The target is the regulatory protein RecX from a Gemmatimonadales bacterium.

Target sequence: MGLTLLHVDHPAALPDRASITALEPDPVRPATVHVWVDGRRFCTVPVEALRDAGLTVGSAVDRAAAAELGRAADREAAFRTALRALERRAFSANDLARRLVRKGHPPQAVDHAIERLNAVGLLDDARYAAQFVEVYSARGRGPVRLRADLRRRGVGSDVIDRALAEQFPPGTDLKAQTVALAKKRAAQLGDLSHGVKRRRLLAYLARRGFRGSEVLEAVNEVLMQPASGSDS

Starting nanobody sequence: QWQLVESGGGLVQAGGSLRLSCTASGFGVSTEVMGWYRQTAGNEREWVAFIFRLGIRIDADSVKGRFTISRDNAKNTVYLQMNSLKPEDTAVYYCAAFISYTFGLSWGQGTPVTVSS

Folding the sequences together gives this model.
Amino acid sequence: MGLTLLHVDHPAALPDRASITALEPDPVRPATVHVWVDGRRFCTVPVEALRDAGLTVGSAVDRAAAAELGRAADREAAFRTALRALERRAFSANDLARRLVRKGHPPQAVDHAIERLNAVGLLDDARYAAQFVEVYSARGRGPVRLRADLRRRGVGSDVIDRALAEQFPPGTDLKAQTVALAKKRAAQLGDLSHGVKRRRLLAYLARRGFRGSEVLEAVNEVLMQPASGSDS
Amino acid sequence: QWQLVESGGGLVQAGGSLRLSCTASGFGVSTEVMGWYRQTAGNEREWVAFIFRLGIRIDADSVKGRFTISRDNAKNTVYLQMNSLKPEDTAVYYCAAFISYTFGLSWGQGTPVTVSS
Repeated sequence: MGLTLLHVDHPAALPDRASITALEPDPVRPATVHVWVDGRRFCTVPVEALRDAGLTVGSAVDRAAAAELGRAADREAAFRTALRALERRAFSANDLARRLVRKGHPPQAVDHAIERLNAVGLLDDARYAAQFVEVYSARGRGPVRLRADLRRRGVGSDVIDRALAEQFPPGTDLKAQTVALAKKRAAQLGDLSHGVKRRRLLAYLARRGFRGSEVLEAVNEVLMQPASGSDS
Repeated sequence: QWQLVESGGGLVQAGGSLRLSCTASGFGVSTEVMGWYRQTAGNEREWVAFIFRLGIRIDADSVKGRFTISRDNAKNTVYLQMNSLKPEDTAVYYCAAFISYTFGLSWGQGTPVTVSS
């Protein structure tokens, strides 16, 4: 939610003589101040915004000053919302920007928040991609799927390539993982013909992001083993 | 003294593509947040895509994966590449700039896009 101008609840233009009636420091966030105009809470800004505007208790708040404070408040609100989101989970820069815009923050304030977070390292697509690949490869997603997933999250291709290379170094053999996934899936398919099982297992492994000869070898291996005893 | 001049709208068959252009004067497209909005008949404008100063791009859920915003700093131009167009994409498309020094939002004149069945 962006900051509205002083006259939020009225159709009339901003009063000629609106004035700051109180400046209340935030007890938790250093250098953040709650601004009261004509006895009502107006906005929350960094103290520098007040200093740069030359504003103190008793100062008149004209249209230009209200607009400047509003922009500073919008930036602070977007930044606070972004910090709360990052406390709960990791985000790519693209996903965080989308979340903030969806919550109603002005795009200009979102841009500033992203810049601040990037500058201090709290938003880092390389770290995000590395963690994503680690977690979801352990859950059975193959490299083709992981690349597609990260591309949809707006992560750059060089960052994706680096994260995948770290998790799947050249020469990595995925056959054992692919066999385990195929075996588990085959057990769920029940009374199906060999041809139907083969088709379903190949489609399943493709959807999970596995490709190449290792997939064919894994499916052939699983289907050549008796799934149920032949009572031999 | 800012201006945004849009072009590239028109009539296209469903499944087709169009590229919209927005040329700015009075400021650099890389120095501000740039975006595209659209307005269908009888409805409010809705955002379609934004490009942020660091180059991060987002698109709205209604167009996700089909539309791509980009910019060319040498030509001071922002583009909207629209692929896989559907009749529901029929709207007037507006270029927008979020200029820090003024009242925030500046609009182009709009360019109509019609997608026929």

Every structure described here, and every gain, loss or tie, is computed rather than measured.

The first mutant changes the binder's Arg57 to Thr in CDR2 (numbering runs sequentially along each chain), and it is predicted to improve binding. Both residues hydrogen-bond to the target's Asn94 through the backbone, so that contact does not need the long, charged arginine. The contacts do not explain why threonine does better. Thr57 becomes part of the parent sequence, the running best on which each new mutant is built.

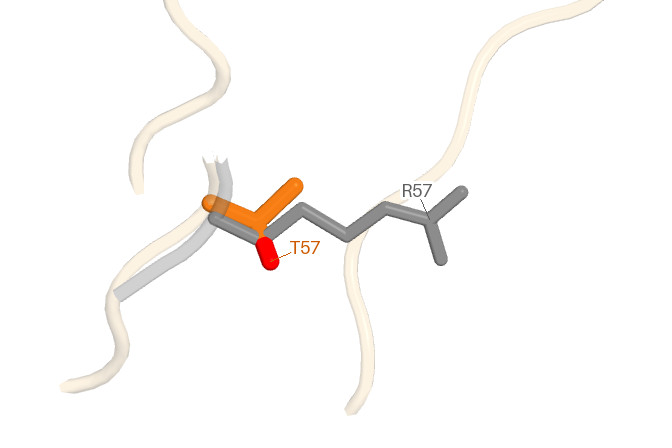
Arg57 to Thr, with the old side chain in gray and the new one in orange; target residues, blue in close-ups, are too distant to appear here. In every panel, a dashed line is a polar contact in that particular model; the text goes by what most predictions agree on, which may be fewer bonds.

Changing Ile99 to Asp in the binder's CDR3 comes out far behind in the prediction. Ile99 has no stable contact with the target, yet with aspartate there the nanobody can no longer be placed on RecX with confidence. The substitution trades a hydrophobic side chain for a charged one, but no specific lost contact accounts for the drop. The parent sequence stays as it is.

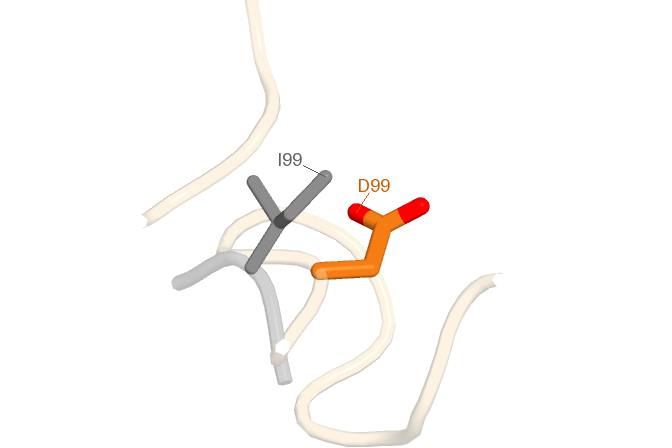
Ile99 to Asp, with the mutant overlaid on the parent's pose and no target residue near enough to draw.

Ile58 to Leu, in CDR2, is inferior by the score. Either side chain rests against the target's Ala97, Arg98 and Val101, but in the mutant the binder's Phe52 loses its contact with Ala97. Leucine branches one carbon farther from the backbone than isoleucine, and that change in shape may disturb the packing next door. Ile58 is retained.

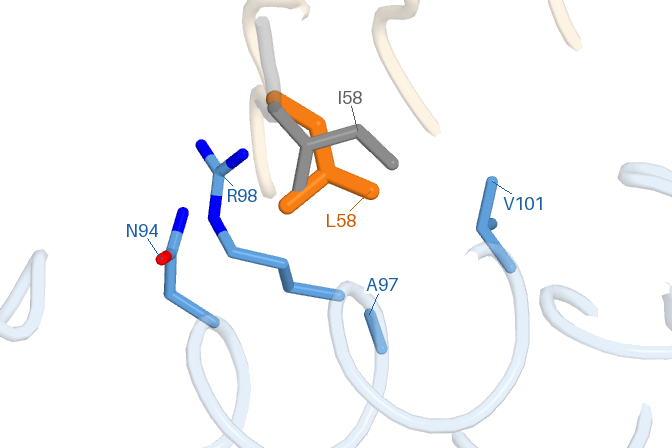
Ile58 to Leu beside the target's Asn94, Ala97, Arg98 and Val101.

With Phe50 to Tyr, also in CDR2, the nanobody is more likely to bind, by the model. In the parent sequence Phe50 lies against the target's Pro107, while tyrosine reaches both Pro107 and Val101. It keeps the aromatic ring and adds a hydroxyl, so the slightly longer side chain may cover this nonpolar patch more fully. Tyr50 is carried forward.

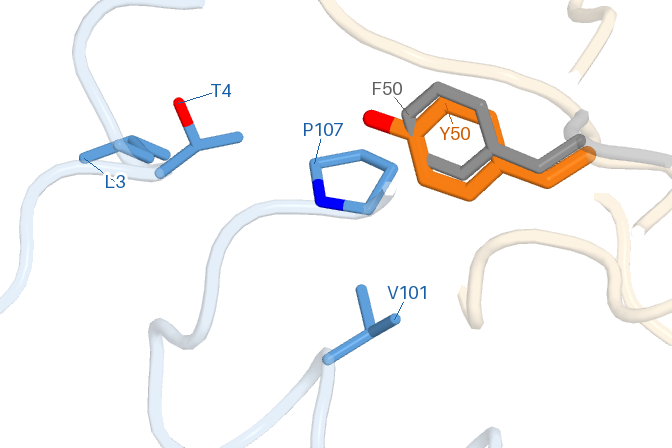
Phe50 to Tyr with the target's Leu3, Thr4, Val101 and Pro107.

Shortening the binder's Ile56 to Val in CDR2 leaves predicted binding about the same. Isoleucine touches the target's Ala93 and Ile114, and valine keeps both while adding Asn94. The nanobody also shifts on the target, and its Phe98 loses a backbone hydrogen bond to the target's Gln108. The gain and loss may offset each other, and the substitution is not adopted.

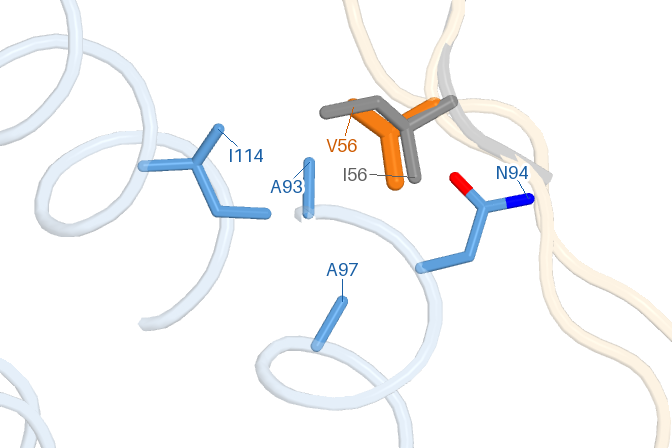
Ile56 to Val among the target's Ala93, Asn94, Ala97 and Ile114.

The next mutant combines Phe52 to Leu and Ile58 to Leu in CDR2 with Ser100 to Pro in CDR3, and it is predicted to impair binding severely. The Phe52 ring spans the target's Ala97, Pro107, Val110 and Asp111, whereas leucine reaches only Asp111. Leu58 loses the target's Val101, Pro100 gives up serine's glancing contact with the target's Gln108, and the binder's Asp59 loses its backbone hydrogen bond to the target's Arg98. Removing the broad aromatic surface is a plausible cause, but Leu58 is already unfavorable alone and proline restricts the backbone, so the blame cannot be assigned to one change. None is kept.

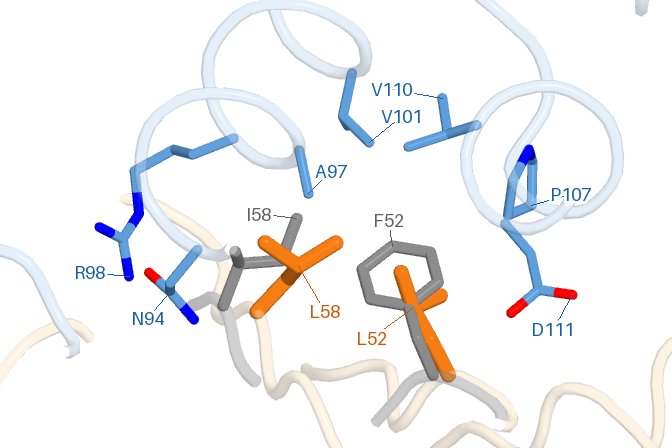
Phe52 to Leu and Ile58 to Leu, with target residues including Ala97, Arg98, Val101, Pro107, Val110 and Asp111.

Leu54 to Thr and Ile58 to Leu in CDR2, together with Ile99 to Asn in CDR3, make a mutant that is less likely to bind, by the model. Leu54 lies along the target's Glu115 and Asn118, while the smaller threonine only grazes Asp111. Binder positions 58 and 99 keep their partners, but packing thins elsewhere: the binder's Val33, Phe52 and Ile56 lose the target's Pro107, Ala97 and Ile114, respectively. The Ala97 loss echoes Leu58 alone, though the other substitutions may contribute to the outcome. The parent sequence is unchanged.

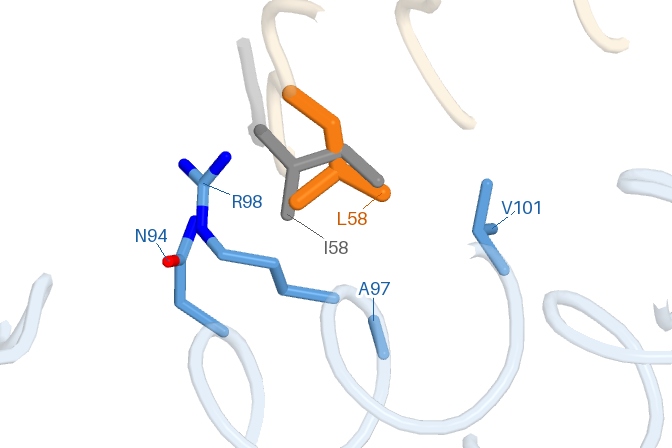
Ile58 to Leu within this mutant, facing the target's Asn94, Ala97, Arg98 and Val101.

In the binder's CDR1, Gly28 to Thr comes out level in the prediction. Neither residue makes a lasting contact with RecX, so the added side chain appears to be tolerated without offering anything on its own. The parent sequence keeps glycine.

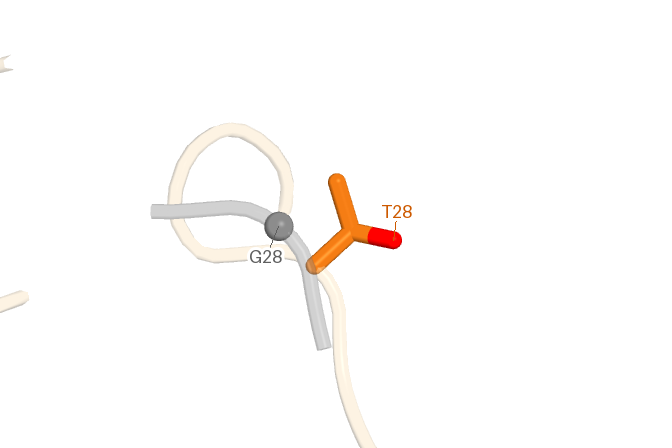
Gly28 to Thr, with no target residue close enough to show.

Leu105 to Glu, in CDR3, is about equal to the parent sequence by the score. A hydrophobic side chain becomes a negatively charged one, but neither engages the target consistently, which may be why the swap matters so little. This mutant is set aside.

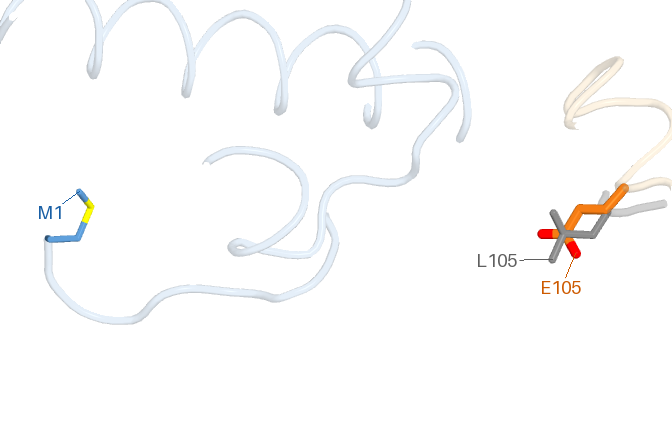
Leu105 to Glu, shown with the target's Met1.

Changing Arg53 to Lys in CDR2 has little effect on predicted binding. Arginine forms salt bridges with the target's Asp111 and Glu115, and it also packs against Asp111 and makes a backbone hydrogen bond to it. Lysine preserves everything except the bridge to Glu115. This suggests that the Glu115 bridge is dispensable while a positive charge still meets Asp111. Arg53 stays.

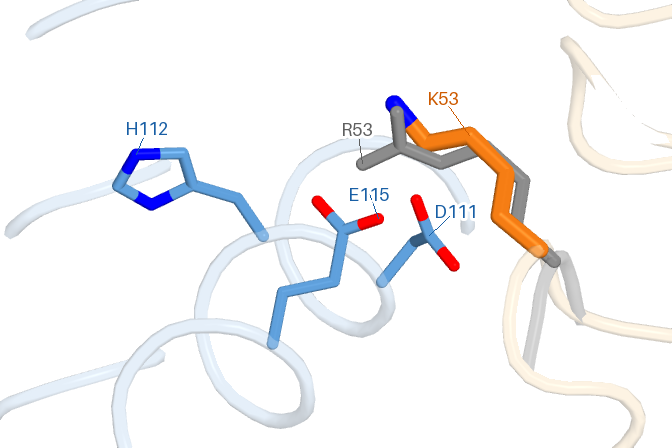
Arg53 to Lys near the target's Asp111, His112 and Glu115.

Thr57 to Tyr, in CDR2, leaves the nanobody about as likely to bind, by the model. The backbone hydrogen bond to the target's Asn94 persists, as it does with arginine and threonine. The position evidently accepts uncharged side chains of very different sizes, and Thr57 remains in the parent sequence.

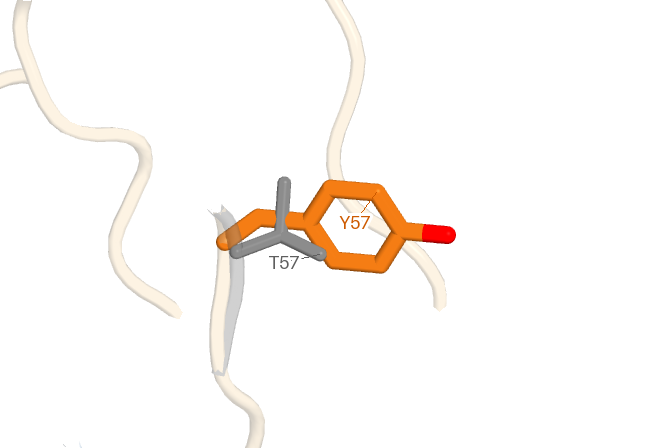
Thr57 to Tyr, with no target residue within drawing range.

A mutant carrying Leu54 to Val and Asp59 to Arg in CDR2, plus Leu105 to Asp in CDR3, comes out behind in the prediction. Val54 lets go of the target's Glu115 and Asn118 and only brushes Asp111. Arg59 keeps the backbone hydrogen bond to the target's Arg98 but forfeits the salt bridge, and binder position 105 still has no stable partner. The nanobody shifts as well, separating its Ile56 from the target's Ile114 and breaking the backbone hydrogen bond between its Phe98 and the target's Gln108. Repulsion between Arg59 and Arg98 could contribute, although this mutant cannot isolate it. The combination is dropped.

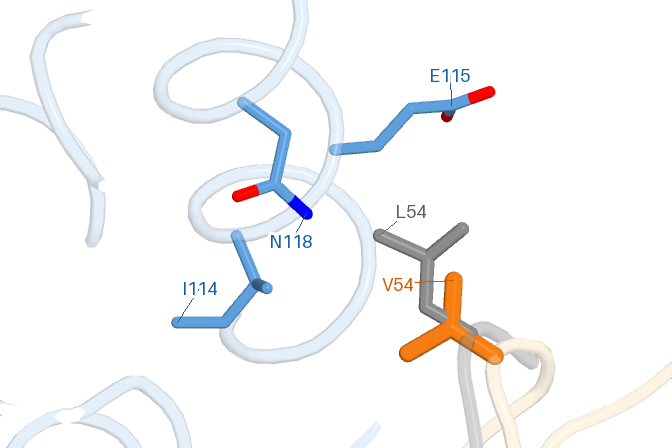
Leu54 to Val next to the target's Ile114, Glu115 and Asn118.

Combining Gly28 to Thr in CDR1 with Ile99 to Asp and Leu105 to Glu in CDR3 is predicted to improve binding. The substituted residues gain no contacts themselves: positions 28 and 105 remain unengaged, and position 99 still just skims the target's Gln108. Elsewhere in CDR3, however, Ser100 gains a backbone hydrogen bond to the target's His112, and Phe103 gains both packing and a backbone hydrogen bond with Gln108. In exchange, the binder's Phe52 loses the target's Pro107, and the binder's Phe98 loses its backbone hydrogen bond to Gln108.

The loop may be settling differently against the target. Individually, Thr28 and Glu105 are neutral, and Asp99 is strongly unfavorable in an earlier parent lacking Tyr50. The effect therefore seems to depend on context, and no single substitution can take the credit. All three enter the parent sequence.

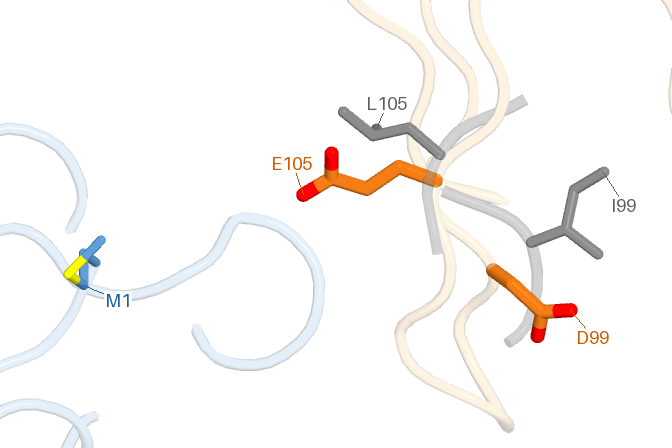
Ile99 to Asp and Leu105 to Glu, shown with the target's Met1.

Trimming Leu54 to Ala in CDR2 roughly ties with the new parent sequence by the score. Like threonine and valine at this position, alanine loses the target's Glu115 and Asn118 and has only a faint contact with Asp111. Meanwhile the binder's Thr102 gains a backbone hydrogen bond to the target's Arg71. Either that bond compensates or leucine's packing contributes little. Leu54 is kept.

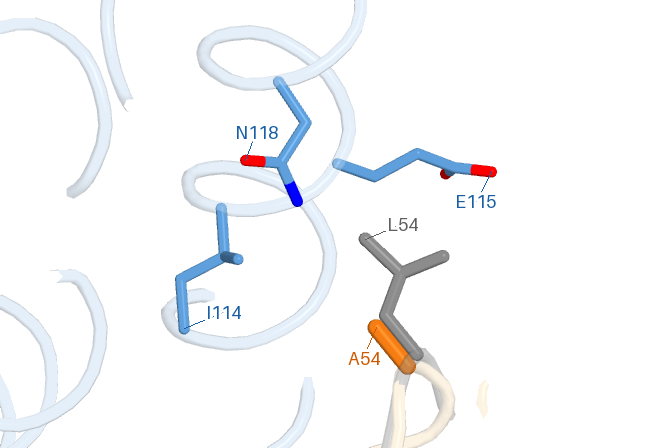
Leu54 to Ala beside the target's Ile114, Glu115 and Asn118.

Asp99 to Asn, in CDR3, is predicted neither to improve nor to impair binding appreciably. Both residues make only marginal contact with the target's Gln108. The binder's Ser100 trades its backbone hydrogen bond to the target's His112 for a hydrogen bond and packing with Asp111, and the binder's Leu54 picks up the target's Ile114. Farther along CDR3, Phe103 loses contact with His112 and Gly104 loses its backbone hydrogen bond to Gln108. The negative charge at position 99 seems unnecessary here, but with no advantage to asparagine, Asp99 stays.

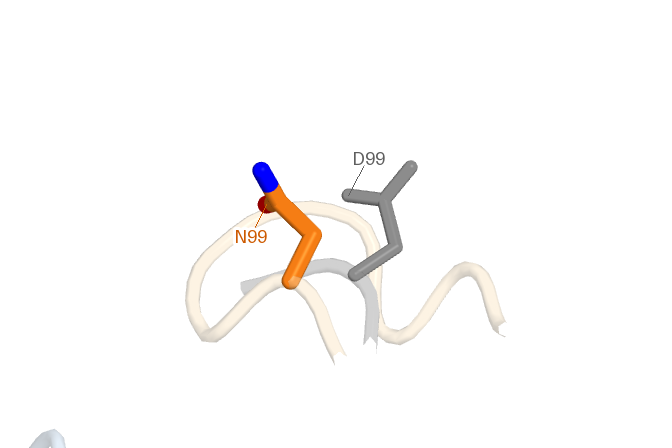
Asp99 to Asn, with no target residue near enough to appear.

With Asp59 to Tyr in CDR2, the prediction is again about even. Tyrosine holds the backbone hydrogen bond to the target's Arg98 but cannot form the salt bridge, and the binder's Phe52 slips off the target's Ala97. The charge pair thus appears optional, at least when the replacement is uncharged. Asp59 is retained.

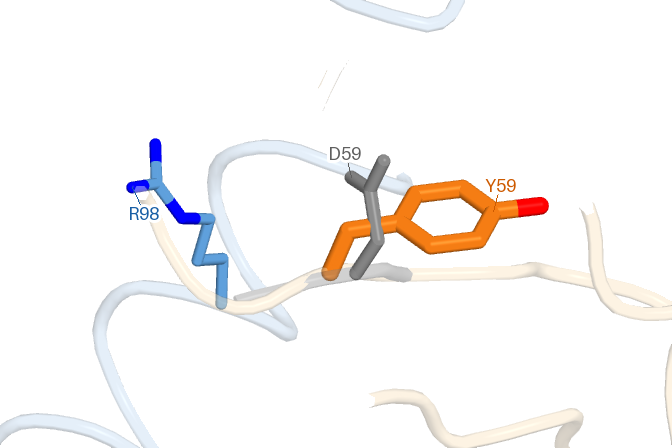
Asp59 to Tyr alongside the target's Arg98.

The best design overall carries Gly28 to Thr, Phe50 to Tyr, Arg57 to Thr, Ile99 to Asp and Leu105 to Glu. It comes out far ahead of the starting nanobody in the prediction, and its interface is modelled with confidence.

Final sequence: QWQLVESGGGLVQAGGSLRLSCTASGFTVSTEVMGWYRQTAGNEREWVAYIFRLGITIDADSVKGRFTISRDNAKNTVYLQMNSLKPEDTAVYYCAAFDSYTFGESWGQGTPVTVSS

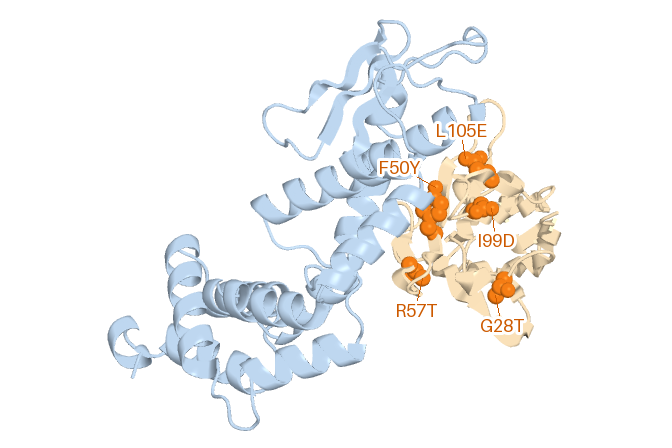
The whole final complex, with RecX in pale blue, the nanobody in pale orange and the side chains that differ from the start as orange spheres.

Against this helical face of RecX, the predictions favor a binder whose CDR2 covers the nonpolar surface around the target's Ala97, Val101, Pro107 and Val110. That means tyrosine at binder position 50, isoleucine at 58 and probably a broad aromatic ring at 52, with either isoleucine or valine at 56. Beside this patch, arginine or lysine at 53 pairs with the target's Asp111. The binder's Asp59 and Asp61 complement the basic patch at the target's Arg98 and Arg102, though tyrosine serves about as well at 59. Binder position 57 bonds through its backbone and does best with threonine or tyrosine among the residues tried, while 54 can shrink to alanine.

The predictions also favor a CDR3 that makes backbone hydrogen bonds with the target's Arg71, Gln108 and His112 and lays its Phe103 against them. The supporting binder residues Thr28, Asp99 and Glu105 are best taken as a set, alongside Tyr50. The choices to avoid are leucine at 58, arginine at 57 and aspartate at 99 without those companions. Leucine at 52, proline at 100 and arginine at 59 also deserve caution, although each appears only in combination with other changes.